# Nanobody substitutions at a transposase interface

The target was a PD-(D/E)XK nuclease family transposase from Eubacteriales.

Target sequence: MRGLLDPKMDFVFKNIFGNEKNPKILISFLNATLKPQYLIHFIEIPKLEEGSDEKDMLVNWVEFLRDPESERVRSLEMNIEEIRQAKDELIKMSNDDTQRQIYEMRAKTLKDKVSALNEAERKGIEKGIEKGEKNKAIEIAKSLLDVLDLETIALKTGLSEDEITNLK

Starting nanobody, numbered sequentially: EVQLVESGGGVVQPGGSLRLSCAASGFTVSGKLLYWYRQAAGIERELIAAIIGSSYIYYVDSVKGRFTISRDNSENTMYLQMNSLRAEDTGLYYCATILFLYSGLLLQYWGQGTLVTVSS

Co-folded model of the target and the binder:
């Protein structure tokens, strides 16, 4: 049997997660990204810590994307229906000769274009992290305006007192 | 650099309409996963609508038939048409995307949000 296609490739991702016959796959994935504890703008998929709690759906989806053939994903698919459905679609797609040909053509094109994108992506990562942290700090500051003084809010959020005053 | 900028929020009476815009820069919106979520004070974030690929669209049950997500590739912009607005639709609305970098990073981007207030 041939190995599984890489679900991080845009073509593969779209076919699994944009499958209208299995809408719970996309819903589960997006809801996992909305949990408050995930305020970071990036996850290094290859460096994700193994042994994380199986109830953390963002970690589960990232592990599926990192290595869908791993022992962890084999365990997850026995217990989590959305992961099993995504794995089944990936296997089906991976065994389709036409889809595999399209994948291989697109994978070659992507590799040829990657080096030009690396510097722009690093700058985008840096700005995205900075912006997300500030947006969260603003949300926190707004919630505390009626409870704490400006100096304490500034200390807790990292915003300047001028920035906090402008939220009123 | 990747940016999303929401606009079109405002104050509207129940039963009214608003059209939200999500202007993207730093990537091409065509075919990408794009979605809207909202947050009211003290409430968890709620996925509202998503679009991926050429034609797959999802709506949460509470907005089906009232909200329409769409994408204009020539303006690199996503829209959310909100009709028959209710008080419970009040909240801060964000557009978002998830991009995969060749390096193996998964990046979630969202804008600053646009406020929708539905009040009589």

All structures and binding outcomes here are predictions from computed models, not measurements.

## CDR3 and CDR2 contacts

The first candidate carried F100Y/Q108K in CDR3. The binder's Phe100 had rested against target Lys8, Phe13 and Leu65, while Gln108 hydrogen-bonded to target Thr33 and His41. Where these substitutions were made, predicted affinity fell sharply. No reliable pose emerged to show which was responsible.

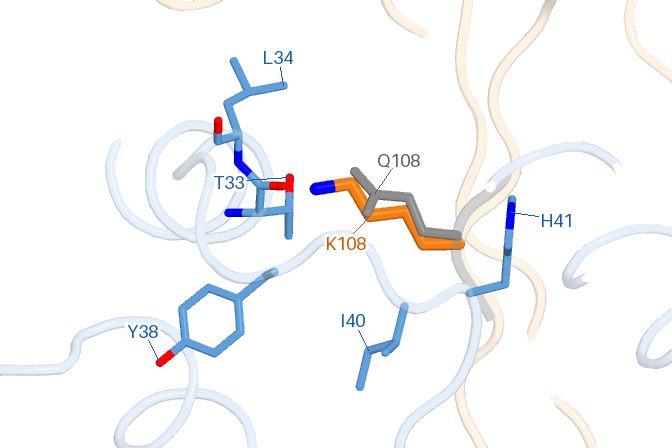
Q108K overlaid on the parent pose near target Thr33 and His41, with the old side chain gray, the new orange and target residues blue. Only one of the repeated predictions is pictured each time, with dashes for its possible hydrogen bonds; the text goes by what most predictions agree on, which may be fewer bonds.

Y56V/L106F altered Tyr56 in CDR2, which lay against target Gly18, Glu20 and Leu26, and Leu106 in CDR3, which touched target Phe29 and Ile45. For this variant, modelled binding persisted essentially unchanged, and the parent sequence was kept. Val56 only grazed Glu20, but Phe106 retained a backbone hydrogen bond to target Ile43 and packed against Ile43, Ile45 and Val62. A new bond from binder Ser55 to Glu20 may have offset the lost ring.

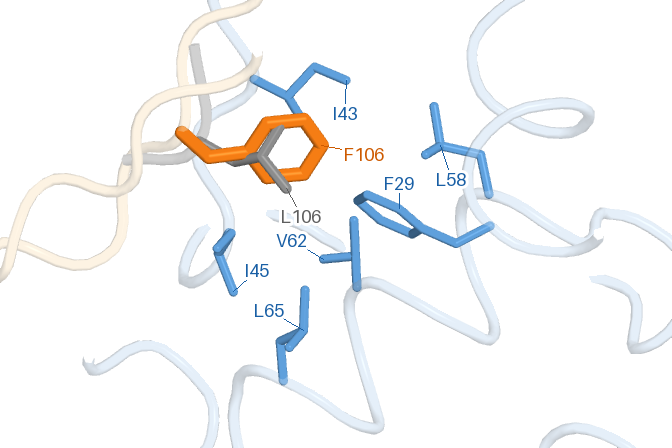
L106F among target Phe29, Ile43, Ile45 and Val62.

F100W/Y102L enlarged the ring beside target Phe13 and replaced a CDR3 tyrosine touching target Leu110. With both present, the binder's hold was expected to stay similar, and neither was retained. Trp100 lost target Leu65 but hydrogen-bonded to the Lys8 backbone, while Leu102 still reached Leu110, suggesting that both sites tolerated other bulky hydrophobic residues.

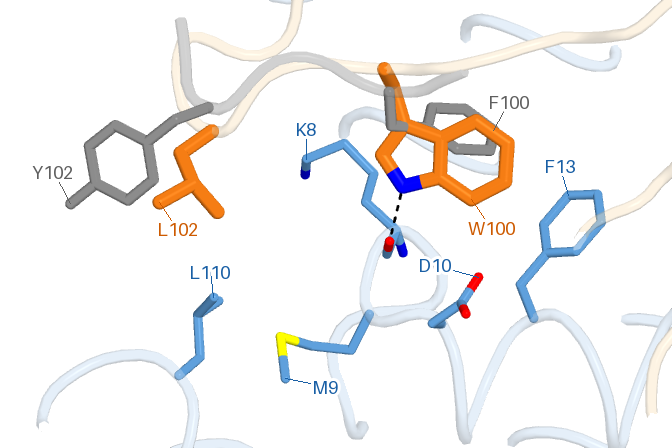
F100W/Y102L beside target Lys8, Phe13 and Leu110.

L105R/L107T replaced two CDR3 leucines, the first against target Glu44 and the second against target Phe42 and Ile125. Predicted affinity climbed, and this candidate became the parent sequence. Arg105 leaned on Phe42, while Thr107 only brushed His41 and Phe42. These sparse contacts did not explain the gain, although polar residues may have suited partly exposed positions.

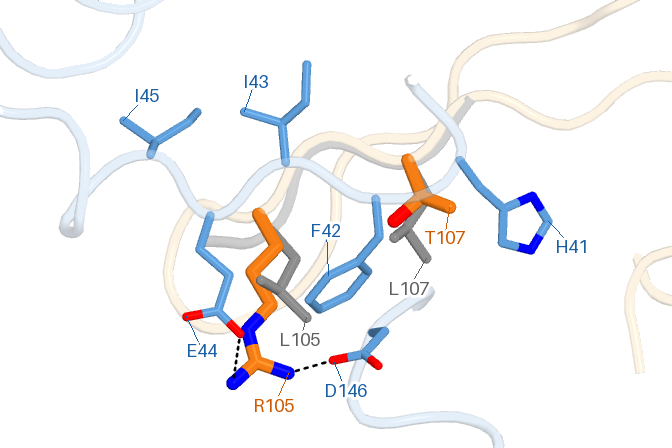
L105R/L107T alongside target His41, Phe42 and Glu44.

## Binder position 56 and the surface around target Glu20

Y56F/G104D removed the hydroxyl from the ring beside target Gly18, Glu20 and Leu26, and replaced a CDR3 glycine that skimmed target Lys8, Ile45 and Pro46. For this variant, computed binding improved, and both substitutions were carried forward. Phe56 added target Pro23 to its contacts, whereas Asp104 only grazed Ile43 and Pro46. Closer ring packing may have helped, but neither substitution was tested alone.

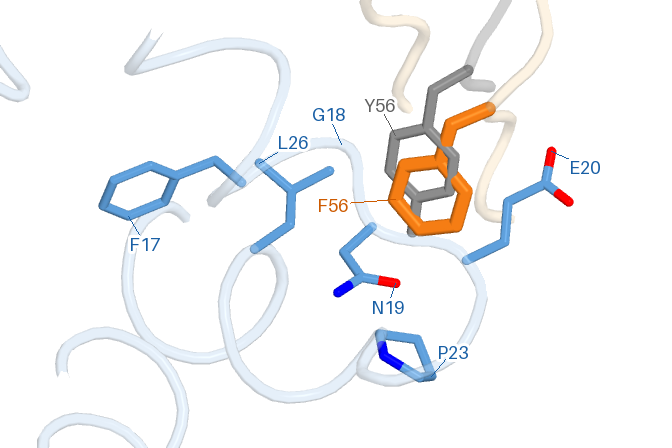
Y56F against target Gly18, Glu20, Pro23 and Leu26.

F56Y/R105I restored that hydroxyl and removed Arg105, which now lay on target Phe42 and formed a salt bridge with Glu44. With this pair present, the modelled hold loosened. Tyr56 kept all the phenylalanine's contacts, including Pro23, while Ile105 scarcely reached the target. The lost packing and charge pairing at position 105 therefore seemed the likelier cause.

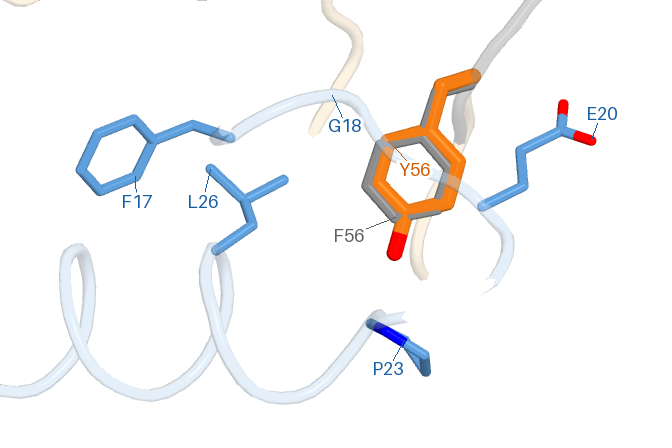
F56Y beside target Gly18, Glu20, Pro23 and Leu26.

F56R/T107Y exchanged the same phenylalanine along with Thr107, then touching target His41. Predicted affinity was preserved, leaving the parent sequence in place. Arg56 gave up target Pro23 and Leu26 but hydrogen-bonded to the backbones of Lys14 and Gly18, and Tyr107 met target Phe42. The new interactions plausibly balanced the lost nonpolar contact.

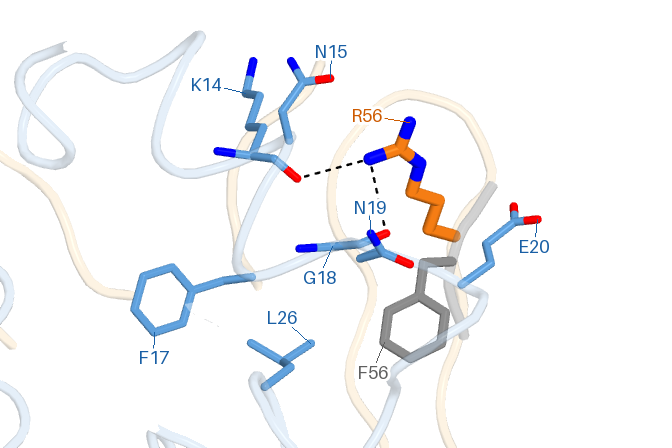
F56R near target Lys14, Gly18 and Glu20.

## The surfaces around target Lys14 and Phe29

G53E/L106D placed acids at Gly53 in CDR2, which grazed target Lys14, and at Leu106, which rested on target Phe29. For this variant, predicted binding deteriorated severely. No dependable pose was obtained, but burying a carboxylate in the hydrophobic surroundings of Phe29 would probably be costly.

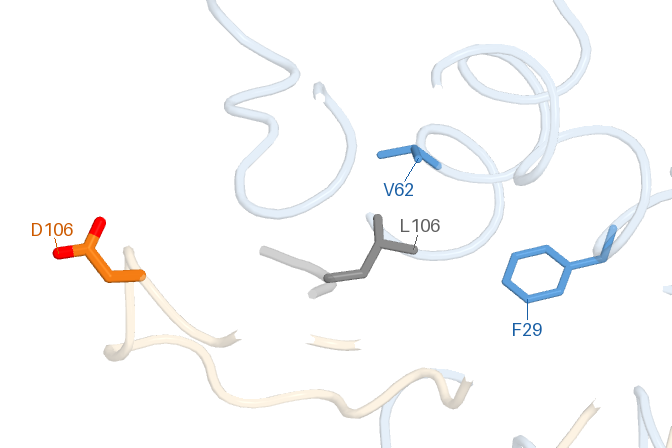
L106D overlaid on the parent pose near target Phe29 and Val62.

F56Q/L106T put neutral polar residues in place of the ring spanning target Gly18, Glu20, Pro23 and Leu26 and the leucine on Phe29. With both present, the hold was predicted to loosen. Gln56 kept only Gly18 and Glu20, and Thr106 met target Phe42 instead of Phe29. New hydrogen bonds from binder Tyr35 and Gln108 to target Thr33 apparently could not replace the hydrophobic packing.

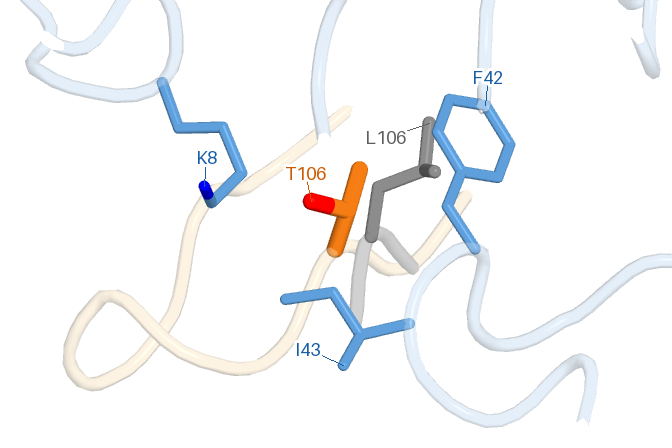
L106T with target Lys8, Phe42 and Ile43.

G53S/Q108R changed the glycine near target Lys14 and the glutamine whose backbone bonded to target His41. Where this pair was introduced, computed affinity dropped steeply, with no trustworthy pose to inspect. The resemblance to the Q108K candidate suggested that a long cationic side chain fitted position 108 poorly, although neither substitution was isolated.

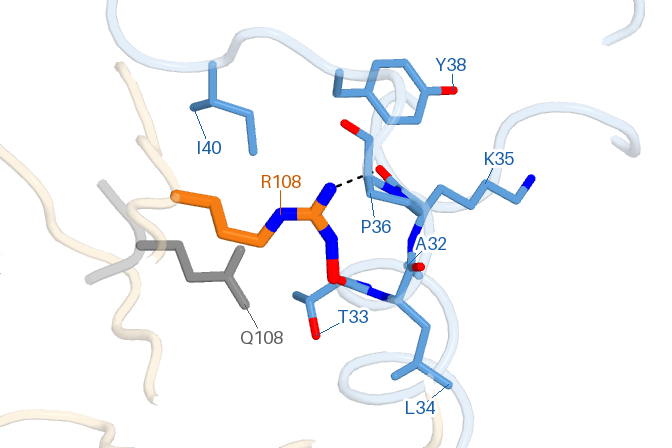
Q108R near target Thr33, Leu34, Tyr38 and Ile40.

I52D/D104Q replaced a CDR2 isoleucine seated on target Phe13 and Lys14, and an aspartate lightly touching target Ile43 and Pro46. For this variant, modelled binding worsened greatly. Asp52 merely brushed target Gly18, Gln104 barely reached Lys8, and binder Leu33 also lost Phe13. Disrupted hydrophobic cover over Phe13 was the likely explanation.

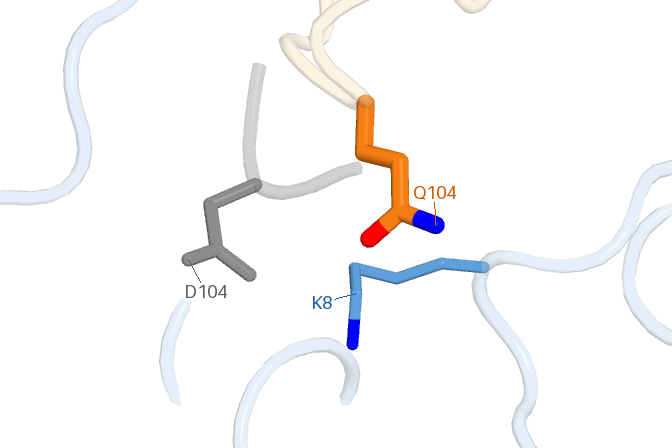
D104Q beside target Lys8.

G31D/L106S altered a CDR1 glycine skimming target Lys14 and, again, the leucine on Phe29. With these substitutions, the predicted hold slackened. Asp31 remained marginal despite the nearby lysine, while Ser106 contacted target Phe42 and bonded to its backbone. As with threonine, a small polar residue seemed unable to fill the space beside Phe29.

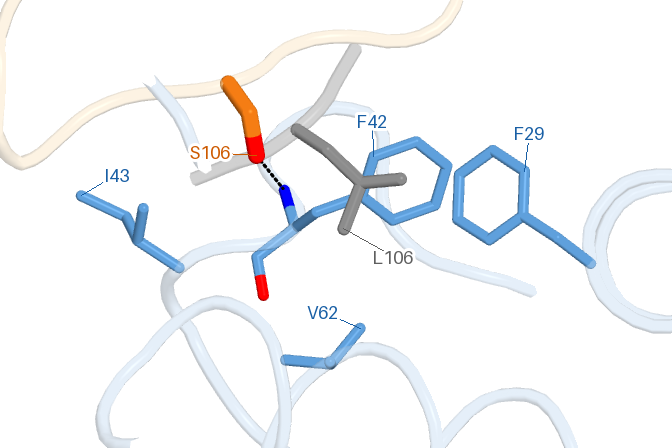
L106S among target Phe29, Phe42, Ile43 and Val62.

## CDR3 along the target strand

S103Q/R105Y changed Ser103, which grazed target Lys8, and the arginine that touched target Phe42 and paired with Glu44. Predicted affinity rose, and the candidate became the parent sequence. Tyr105 lay against Glu44, Gln103 lightly touched residues including target Asp6, Met9 and Leu110, and binder Leu106 gained packing on Ile43. The salt bridge thus appeared dispensable, perhaps because the loop sat better along the strand.

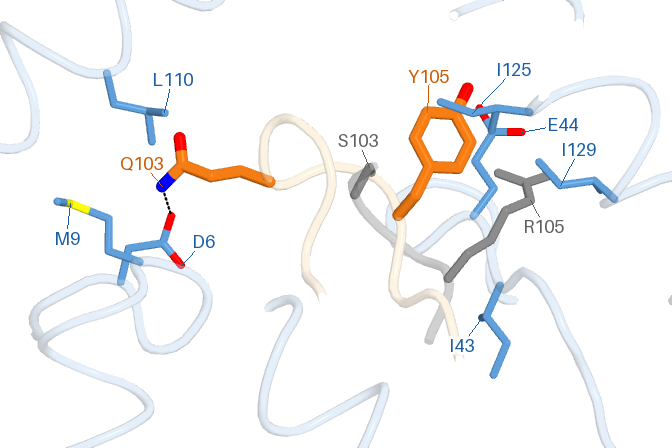
S103Q/R105Y near target Asp6, Met9, Glu44 and Leu110.

Y105I/Q108D replaced that tyrosine on Glu44 and the glutamine now hydrogen-bonded to target Ile40 and His41. For this variant, binding was predicted to deteriorate. Ile105 shifted to target Phe42, and Asp108 held His41 but lost Ile40. Binder framework contacts with target Leu34, Gln37 and Leu39 also disappeared, suggesting a disturbance beyond the loop.

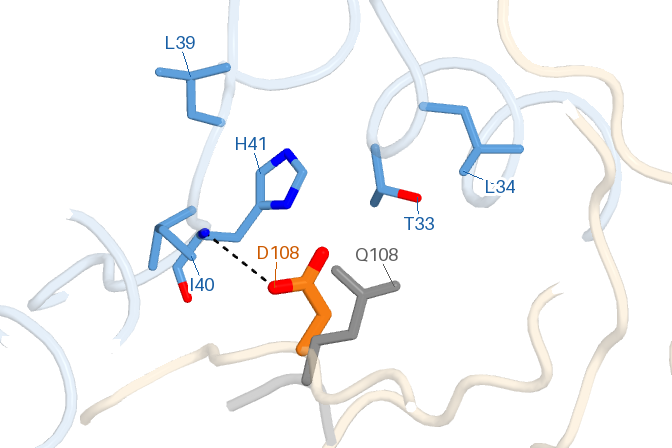
Q108D beside target Thr33, Ile40 and His41.

Y102R/Y105W exchanged Tyr102, by then hydrogen-bonded to target Glu121 and resting on Ile125, and the tyrosine on Glu44. With both present, the computed hold weakened. Arg102 found no stable partner, Trp105 moved to target Phe42, and binder Phe100 lost target Ile45. Releasing the Glu121 helix may have contributed, though the two effects could not be separated.

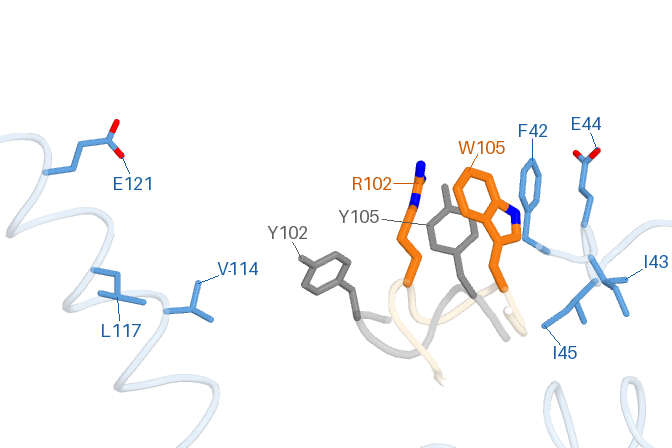
Y102R/Y105W with target Phe42, Glu44 and Glu121.

## The complete interface

The best design was the S103Q/R105Y candidate, which differed from the start by Y56F/S103Q/G104D/L105Y/L107T. Its interface was confidently modelled, and its predicted binding was far better than the starting nanobody's.

Final sequence: EVQLVESGGGVVQPGGSLRLSCAASGFTVSGKLLYWYRQAAGIERELIAAIIGSSFIYYVDSVKGRFTISRDNSENTMYLQMNSLRAEDTGLYYCATILFLYQDYLTQYWGQGTLVTVSS

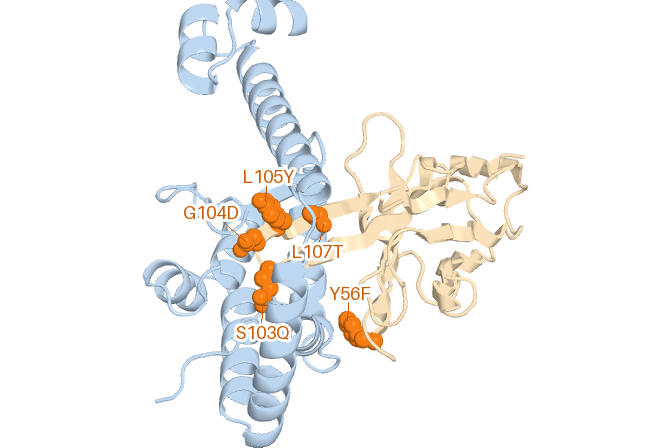
The final complex, with the target pale blue, the binder pale orange and the substituted side chains as orange spheres.

The predictions favored hydrophobic cover over the target's helices. Binder Leu33, Ile52 and Phe100 surrounded target Phe13, while Ile98 and Leu106 met Phe29, and framework Tyr37, Arg45 and Leu47 gathered on target Leu34. Alongside this packing, binder positions 104, 106 and 108 paired backbone to backbone with target Ile45, Ile43 and His41.

Because substitutions came in pairs, individual preferences remained inferences. The models favored leucine or phenylalanine at binder position 106, isoleucine at 52, glutamine at 108, and a long, polar-tipped tyrosine or arginine at 105. Phenylalanine suited the fairly tolerant position 56, and tryptophan at 100 and leucine at 102 were accepted together. The choices to avoid, by these predictions, were acidic or small polar residues at 106, aspartate at 52, isoleucine at 105, arginine at 102 combined with tryptophan at 105, and charge, especially positive charge, at 108.